The target is a TetR-type helix-turn-helix protein from Pseudomonadota, a member of a family known for regulating transcription. Its binding site is a largely helical surface, where acidic side chains lie beside a nonpolar patch.

Target sequence: MRNSEKPVTPVPTPNQKPMKPGQTSAAPPFKRKRQSRAPELRRHELLQAATALFEEKGVAATAISDITERANVAKGTFYLYFASKDELIAALWKDYVDGFMQIADAVDASTARRAPQPGNILELIARLTHHALDHAALHRLVYGSADAAAIALCRQSDENILERLLASMQRNLAGAGWTKSERELQASLIFHGLDGALHRAIMPGGRIDRARFVRSVRRFAANALQLPDEAR

The starting design is an 81-residue minibinder: SSSLSSLPAAEKLIVALKLAWSAAARSAAAASRGEEVRPGRFRFPYRDSDGERREFSLIARVTPSLARRLRRELRRVFPSS

A model of the two together, with the target as the first chain:
Amino acid sequence: MRNSEKPVTPVPTPNQKPMKPGQTSAAPPFKRKRQSRAPELRRHELLQAATALFEEKGVAATAISDITERANVAKGTFYLYFASKDELIAALWKDYVDGFMQIADAVDASTARRAPQPGNILELIARLTHHALDHAALHRLVYGSADAAAIALCRQSDENILERLLASMQRNLAGAGWTKSERELQASLIFHGLDGALHRAIMPGGRIDRARFVRSVRRFAANALQLPDEAR
Amino acid sequence: SSSLSSLPAAEKLIVALKLAWSAAARSAAAASRGEEVRPGRFRFPYRDSDGERREFSLIARVTPSLARRLRRELRRVFPSS
């Protein structure tokens, strides 16, 4: 697979420092090491609760107490993991971005265990599409900003996803007679078409017919790559 | 220009993470071509939405040139000094 180094996920870490002087349990016993997985579970539950609330009523309308109540944890528990709502949002975005790479890695692993086949490309595209739709509220948060720097950053991350799509095409279209330049252009056209369609579907808010959207994206990609569309 | 430093705190953190992610991904590609990659620590103060002083901090494996670029970019997001 590409580099031997695992995808580096930058960790937003500005949140751990501001523990209050009221922290009195300075030296917890090592039996808490077995329970340290409970802290990871609670962190995950807070992120899941926040995701659900953000999709239900939006980021601005969601209070920290809403999140702790939904996660069934004490109100102060939030601050053990996140110094602020800002840092929780950043952690959700980190998980969202990591999710794209994890999906690409999973498809790569499946390809390594199966013969290369064009359907793997369509599977990747469909799974990336589902992941983006799962995080519509975060998409609106970032792409709803008028700030040019935030938009420019989104374009940088697009290139990383595009690179993974191109790698999938290289593996799964071997022997199809495409030149490198042709693969690069087709990957770019598919990626930017998908990105535009996702943006248009997500930004107005409201319900998206996910199944129909994903079928349309698969059909578009299959036609662009001259593949049979096995989804229907 | 200065528009990055005026972003709400959550957006600053998201921008910083995406910049770091891009630098790391490009460095991984460079490493596959034989270029040297090193761990780099990136630390920048900022204020959260409640006005509290915080520190953005991460470790990423980057080439020296991409590390210098990332520091310049992050200084535009977090320009306090």

The binder's first helix lies across the site. Its L13 and I14 meet the target's A90, W93 and V142, while its A10, Y46 and S49 hydrogen bond to the target's D86 or E87. Each mutant is built on the running best and compared with it. All structures and outcomes here come from computer prediction, and none from experiment.

The first mutant swaps S to E at position 3, R to F at 26, D to N at 48 and R to Y at 61. The modelled interaction gets far weaker, and the binder has no reliable placement. Binder R26 had formed a salt bridge with target E159, which phenylalanine cannot do. That loss may matter, but the four swaps cannot be separated.

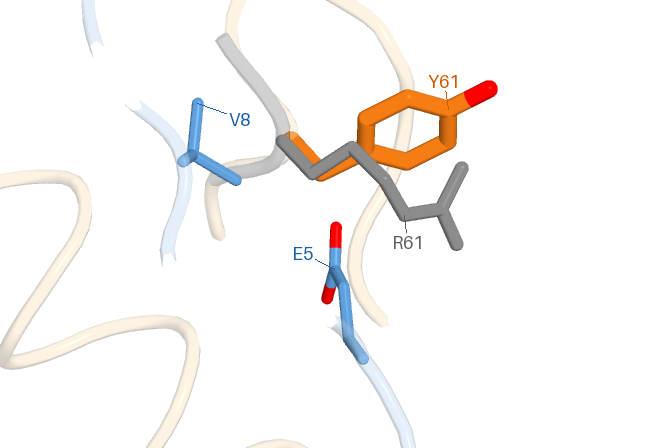
R to Y at 61 is overlaid on the earlier pose near target E5 and V8, with the old side chain gray, the new one orange and target residues blue. These views use one predicted model apiece and draw its polar contacts as dashes; the text counts only contacts that most of the models share.

S to R at position 57 ranks far lower. The serine, in the binder's second strand, only grazed target V11, and the mutant's position on the target is uncertain. A long, charged side chain may fit poorly here, though so faint a contact explains little.

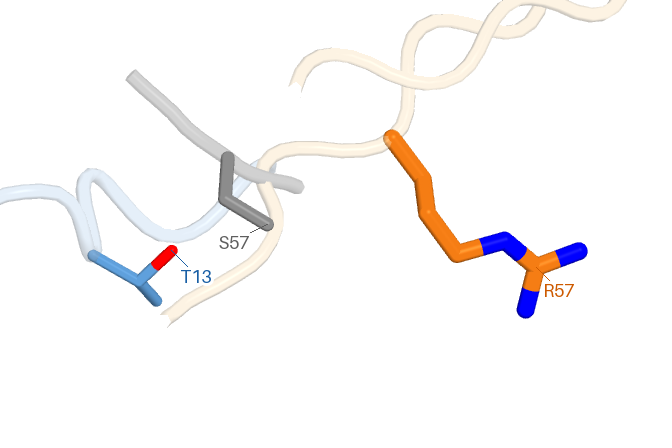
S to R at 57 is overlaid on the earlier pose near target T13.

Pairing V to A at position 37 with R to A at 54 is expected to hurt. Binder V37 had no lasting contact, whereas R54 lay against target A83 and hydrogen bonded to its backbone. Alanine lacks that reach and donor group, a plausible cost, although the mutant yields no dependable structure to confirm it.

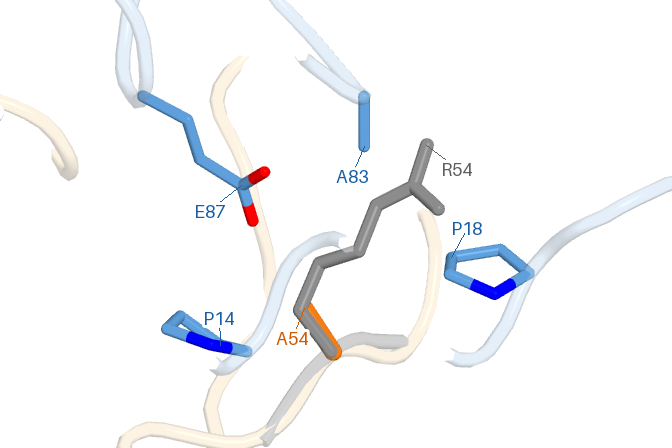
R to A at 54 is overlaid on the earlier pose with target P14, P18, A83 and E87.

With W to R at position 21 and S to T at 49, the modelled interaction gets stronger. In the binder's first helix, W21 had rested against target V97, M101 and N160. Arginine keeps the V97 contact and forms a salt bridge with target D98, while the loop threonine preserves serine's hydrogen bonds to target D86. The binder also shifts, so neither swap can take sole credit. Both enter the running best.

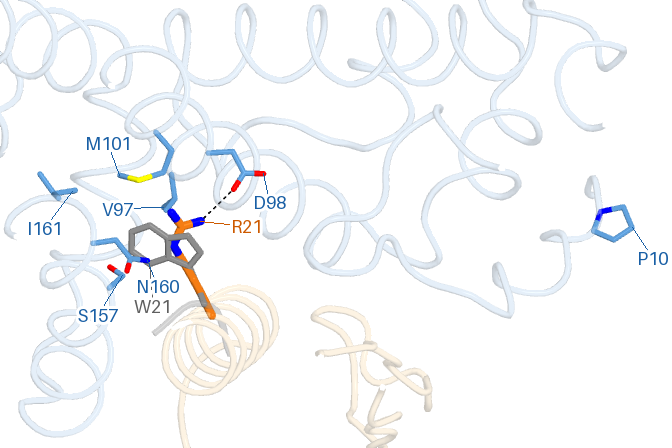
W to R at 21 is shown among target residues including V97, D98, M101 and N160.

L to I at position 7, together with L to G at 58, is computed to be highly unfavorable. The loop leucine touched target A150; in a shifted pose, isoleucine meets the charged D147 instead, and binder R21 approaches the like-charged target K94. Position 58 has no lasting contact either way, but glycine might loosen its strand.

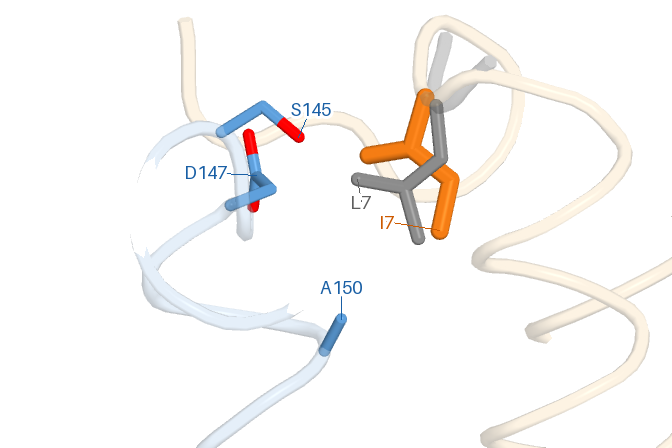
L to I at 7 is shown with target S145, D147 and A150.

S to G at position 32 is expected to reduce affinity sharply, and leaves the docking unresolved. This serine made no persistent contact with the target, so the interface offers no explanation. Glycine's flexibility may unsettle the binder's first helix.

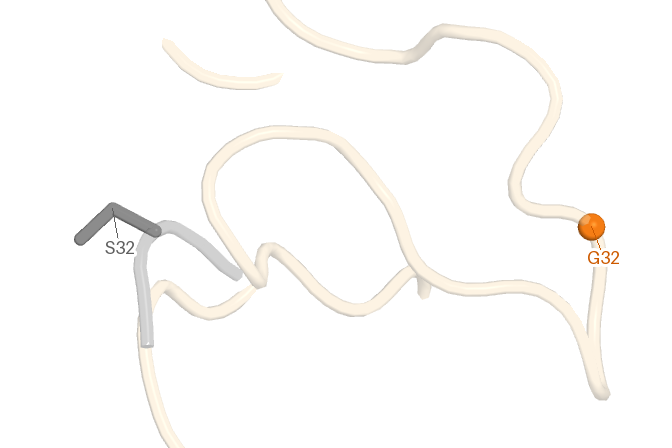
S to G at 32 is overlaid on the earlier pose, with no target residue near enough to draw.

A mutant with L to F at position 17 and R to I at 26 ranks much lower. Binder L17 sat against target A90, where a rigid aromatic ring may be hard to accommodate. Binder R26 no longer had a stable partner in the running best. With no trustworthy placement for the mutant, crowding at 17 remains a conjecture.

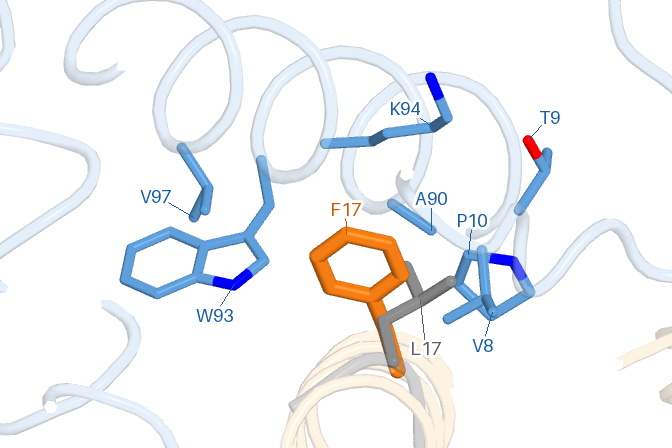
L to F at 17 is shown among target residues including P10, A90, W93 and K94.

Swapping A to Q at position 9, E to L at 11, L to Q at 13 and A to Y at 20 makes the modelled interaction far weaker. No clear binding arrangement emerges. Binder A9 touched target D86, E11 skimmed L141 and S145, and A20 had no regular partner. Binder L13 covered target D86, E87 and A90, so making it polar could spoil close packing, though any of the four may contribute.

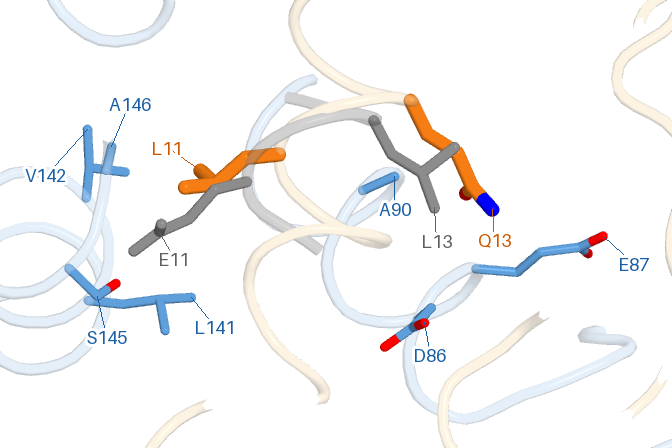
E to L at 11 and L to Q at 13 are shown with target residues including D86, E87, A90, L141 and S145.

R to E at position 76 is computed to be strongly unfavorable, and the binder's placement becomes doubtful. The swap reverses a charge in the binder's second helix, at a position with no sustained target contact. The contacts do not account for the result.

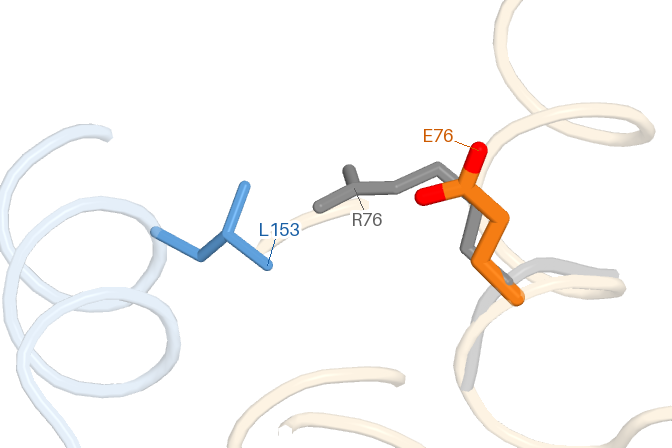
R to E at 76 is overlaid on the earlier pose near target L153.

A to R at position 9 with I to V at 14 is expected to hurt badly. Binder A9 lay against target D86, and I14 nestled among A90, W93 and V142. Arginine could in principle pair with the aspartate but needs much more room, while valine may underfill the nonpolar patch. The predicted complex is too uncertain to distinguish these possibilities.

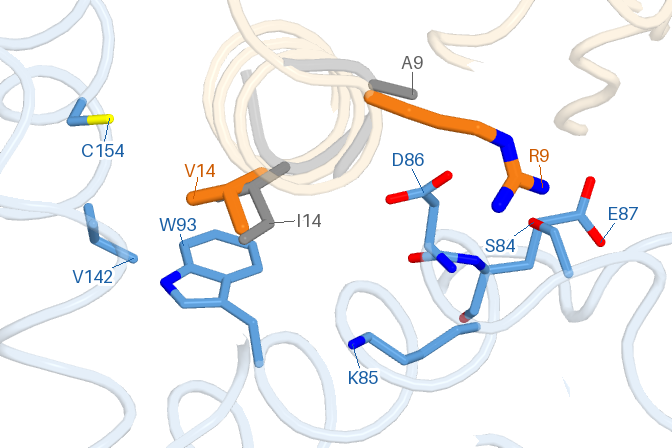
I to V at 14 and A to R at 9 are overlaid on the earlier pose with target residues including D86, W93 and V142.

Combining K to F at position 18 with R to A at 21 ranks far lower and gives no settled complex. Binder K18 ran along target W93 and C154 and hydrogen bonded to the C154 backbone, a dual role that phenylalanine cannot fill. Alanine also gives up the salt bridge to target D98. The share of each loss is unknown.

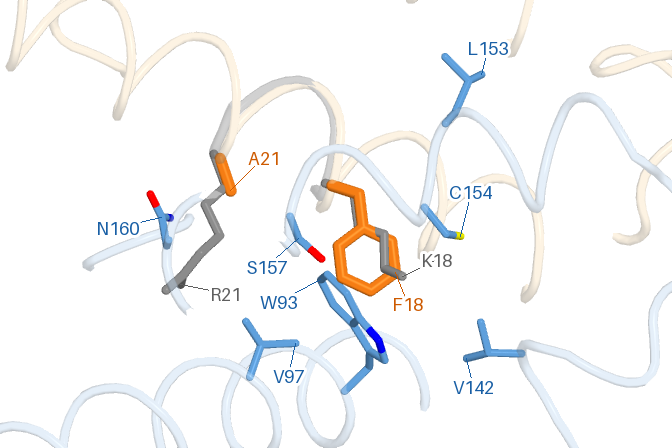
K to F at 18 and R to A at 21 are overlaid on the earlier pose with target residues including W93, V97 and C154.

For A to I at position 20 with R to K at 21, the modelled interaction is much weaker. Lysine retains the charge that paired with target D98, yet the binder finds no convincing position. Positive charge at 21 therefore seems insufficient, at least beside a bulkier, branched residue at 20, where alanine had no consistent contact.

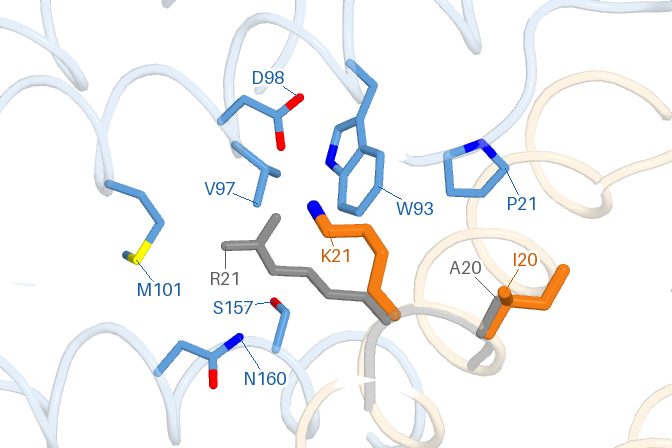
R to K at 21 and A to I at 20 are overlaid on the earlier pose with target residues including W93, V97 and D98.

R to F at position 21 is expected to reduce affinity greatly. Arginine touched target V97 and paired with D98, while the mutant cannot be placed with assurance. A purely nonpolar ring may suit this partly charged surface poorly, although the starting design did accommodate tryptophan in a different pose.

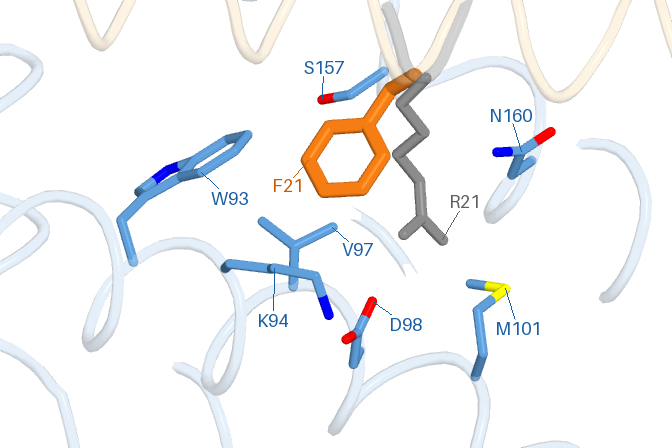
R to F at 21 is overlaid on the earlier pose with target residues including K94, V97, D98 and M101.

L to G at position 7 is computed to be very unfavorable, with no well-defined docking. Glycine removes the side chain that met target A150 and makes the binder's loop more flexible. As a lone swap, it suggests that leucine helps hold this end of the binder in place.

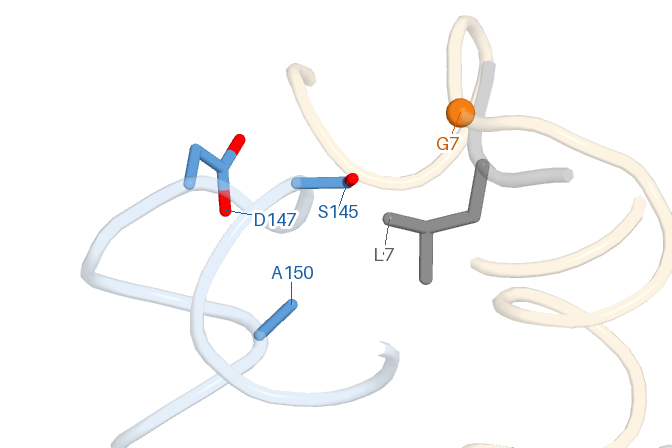
L to G at 7 is shown with target S145, D147 and A150.

A mutant carrying E to Q at position 11, P to L at 39, E to D at 55 and R to E at 76 ranks higher. Binder E11 only brushed target L141 and S145, but glutamine hydrogen bonds to the backbone of L141 and V142. Its amide can donate to carbonyl oxygens, which a charged glutamate cannot. Binder positions 39 and 76 remain out of steady contact, and 55 still just grazes target E87.

The pose shifts too: binder R21 reaches target V8, and binder I59 forms a backbone hydrogen bond with target T9. Glutamine is an appealing explanation, but it is not tested alone. All four swaps pass into the running best, including the one at 76 that was predicted to hurt by itself.

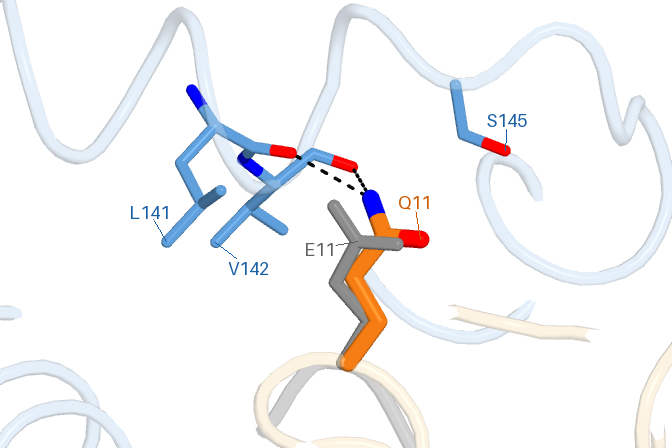
E to Q at 11 is shown with target L141, V142 and S145.

Changing R to V at position 21, A to L at 24, D to I at 48 and R to T at 54 makes the modelled interaction far weaker. Binder R21 loses the charge that paired with target D98, and leucine adds bulk where A24 skimmed target P7 and V8. Binder D48 had touched target S84, and R54 lightly met A83 and S84. Although isoleucine removes a negative charge near target D86, the combination has no credible placement, and the cause is unresolved.

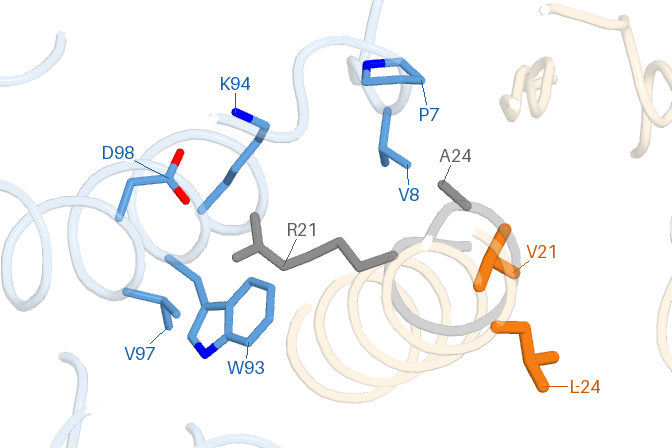
R to V at 21 and A to L at 24 are overlaid on the earlier pose with target residues including P7, V8, K94 and D98.

R to S at position 21 is expected to enhance affinity. Arginine contacted target V8 and W93 and paired with D98, but also sat near the positive K94. Serine merely brushes V8. Elsewhere, binder T49 gains contact with target V59 and A60, while binder R61 loses its packing against target P7. The salt bridge is thus dispensable in this pose, and a small polar residue may ease repulsion and let the binder settle. This mutant becomes the running best.

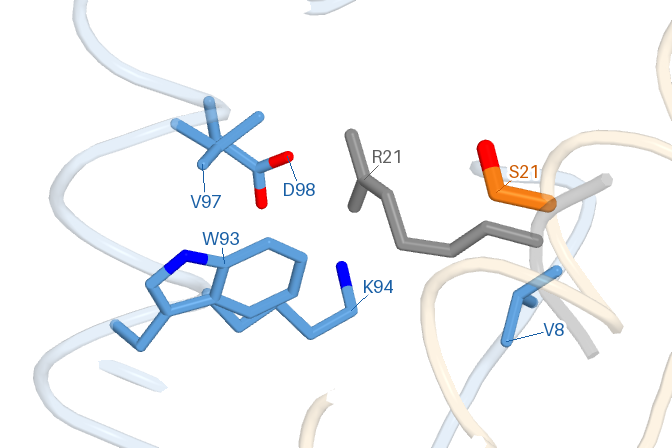
R to S at 21 is shown with target V8, W93, K94, V97 and D98.

That design is the best overall, ranking far above the start with a confidently predicted interface. It carries Q11, S21, L39, T49, D55 and E76.

Final sequence: SSSLSSLPAAQKLIVALKLASSAAARSAAAASRGEEVRLGRFRFPYRDTDGERRDFSLIARVTPSLARRLRRELREVFPSS

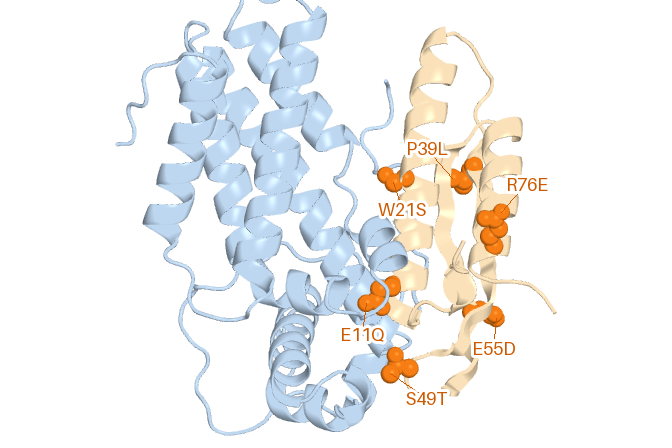
The whole final complex is shown with the target pale blue, the binder pale orange and side chains that differ from the start as orange spheres.

The predictions favor a binder helix that lays aliphatic side chains, L13, I14 and L17, over the target's A90, W93 and V142, with binder L7 covering target A150. They favor hydrogen bond donors beside this core: binder Q11 for the target's V142 backbone and S145, and K18 for the backbone around C154. The target's acidic D86 and E87 are met by the binder's A10 backbone, T49 and Y46, and binder R54 reaches the A83 backbone. Along the binder's second strand, S57, I59 and R61 pair backbone to backbone with target V11, T9 and P7.

At binder position 21, serine is preferred to arginine in the final pose, though the alanine and valine mutants, which carry other swaps, rank far lower. The clearest swaps to avoid are glycine at 7 or 32, arginine at 57 and phenylalanine at 21, each computed to be strongly unfavorable alone. Glutamate at 76 shares that result alone and is tolerated only in combination. Added bulk at 9, 17 or 20 and changes to L13, I14 or K18 also look risky, but that evidence comes entirely from mutants with several swaps.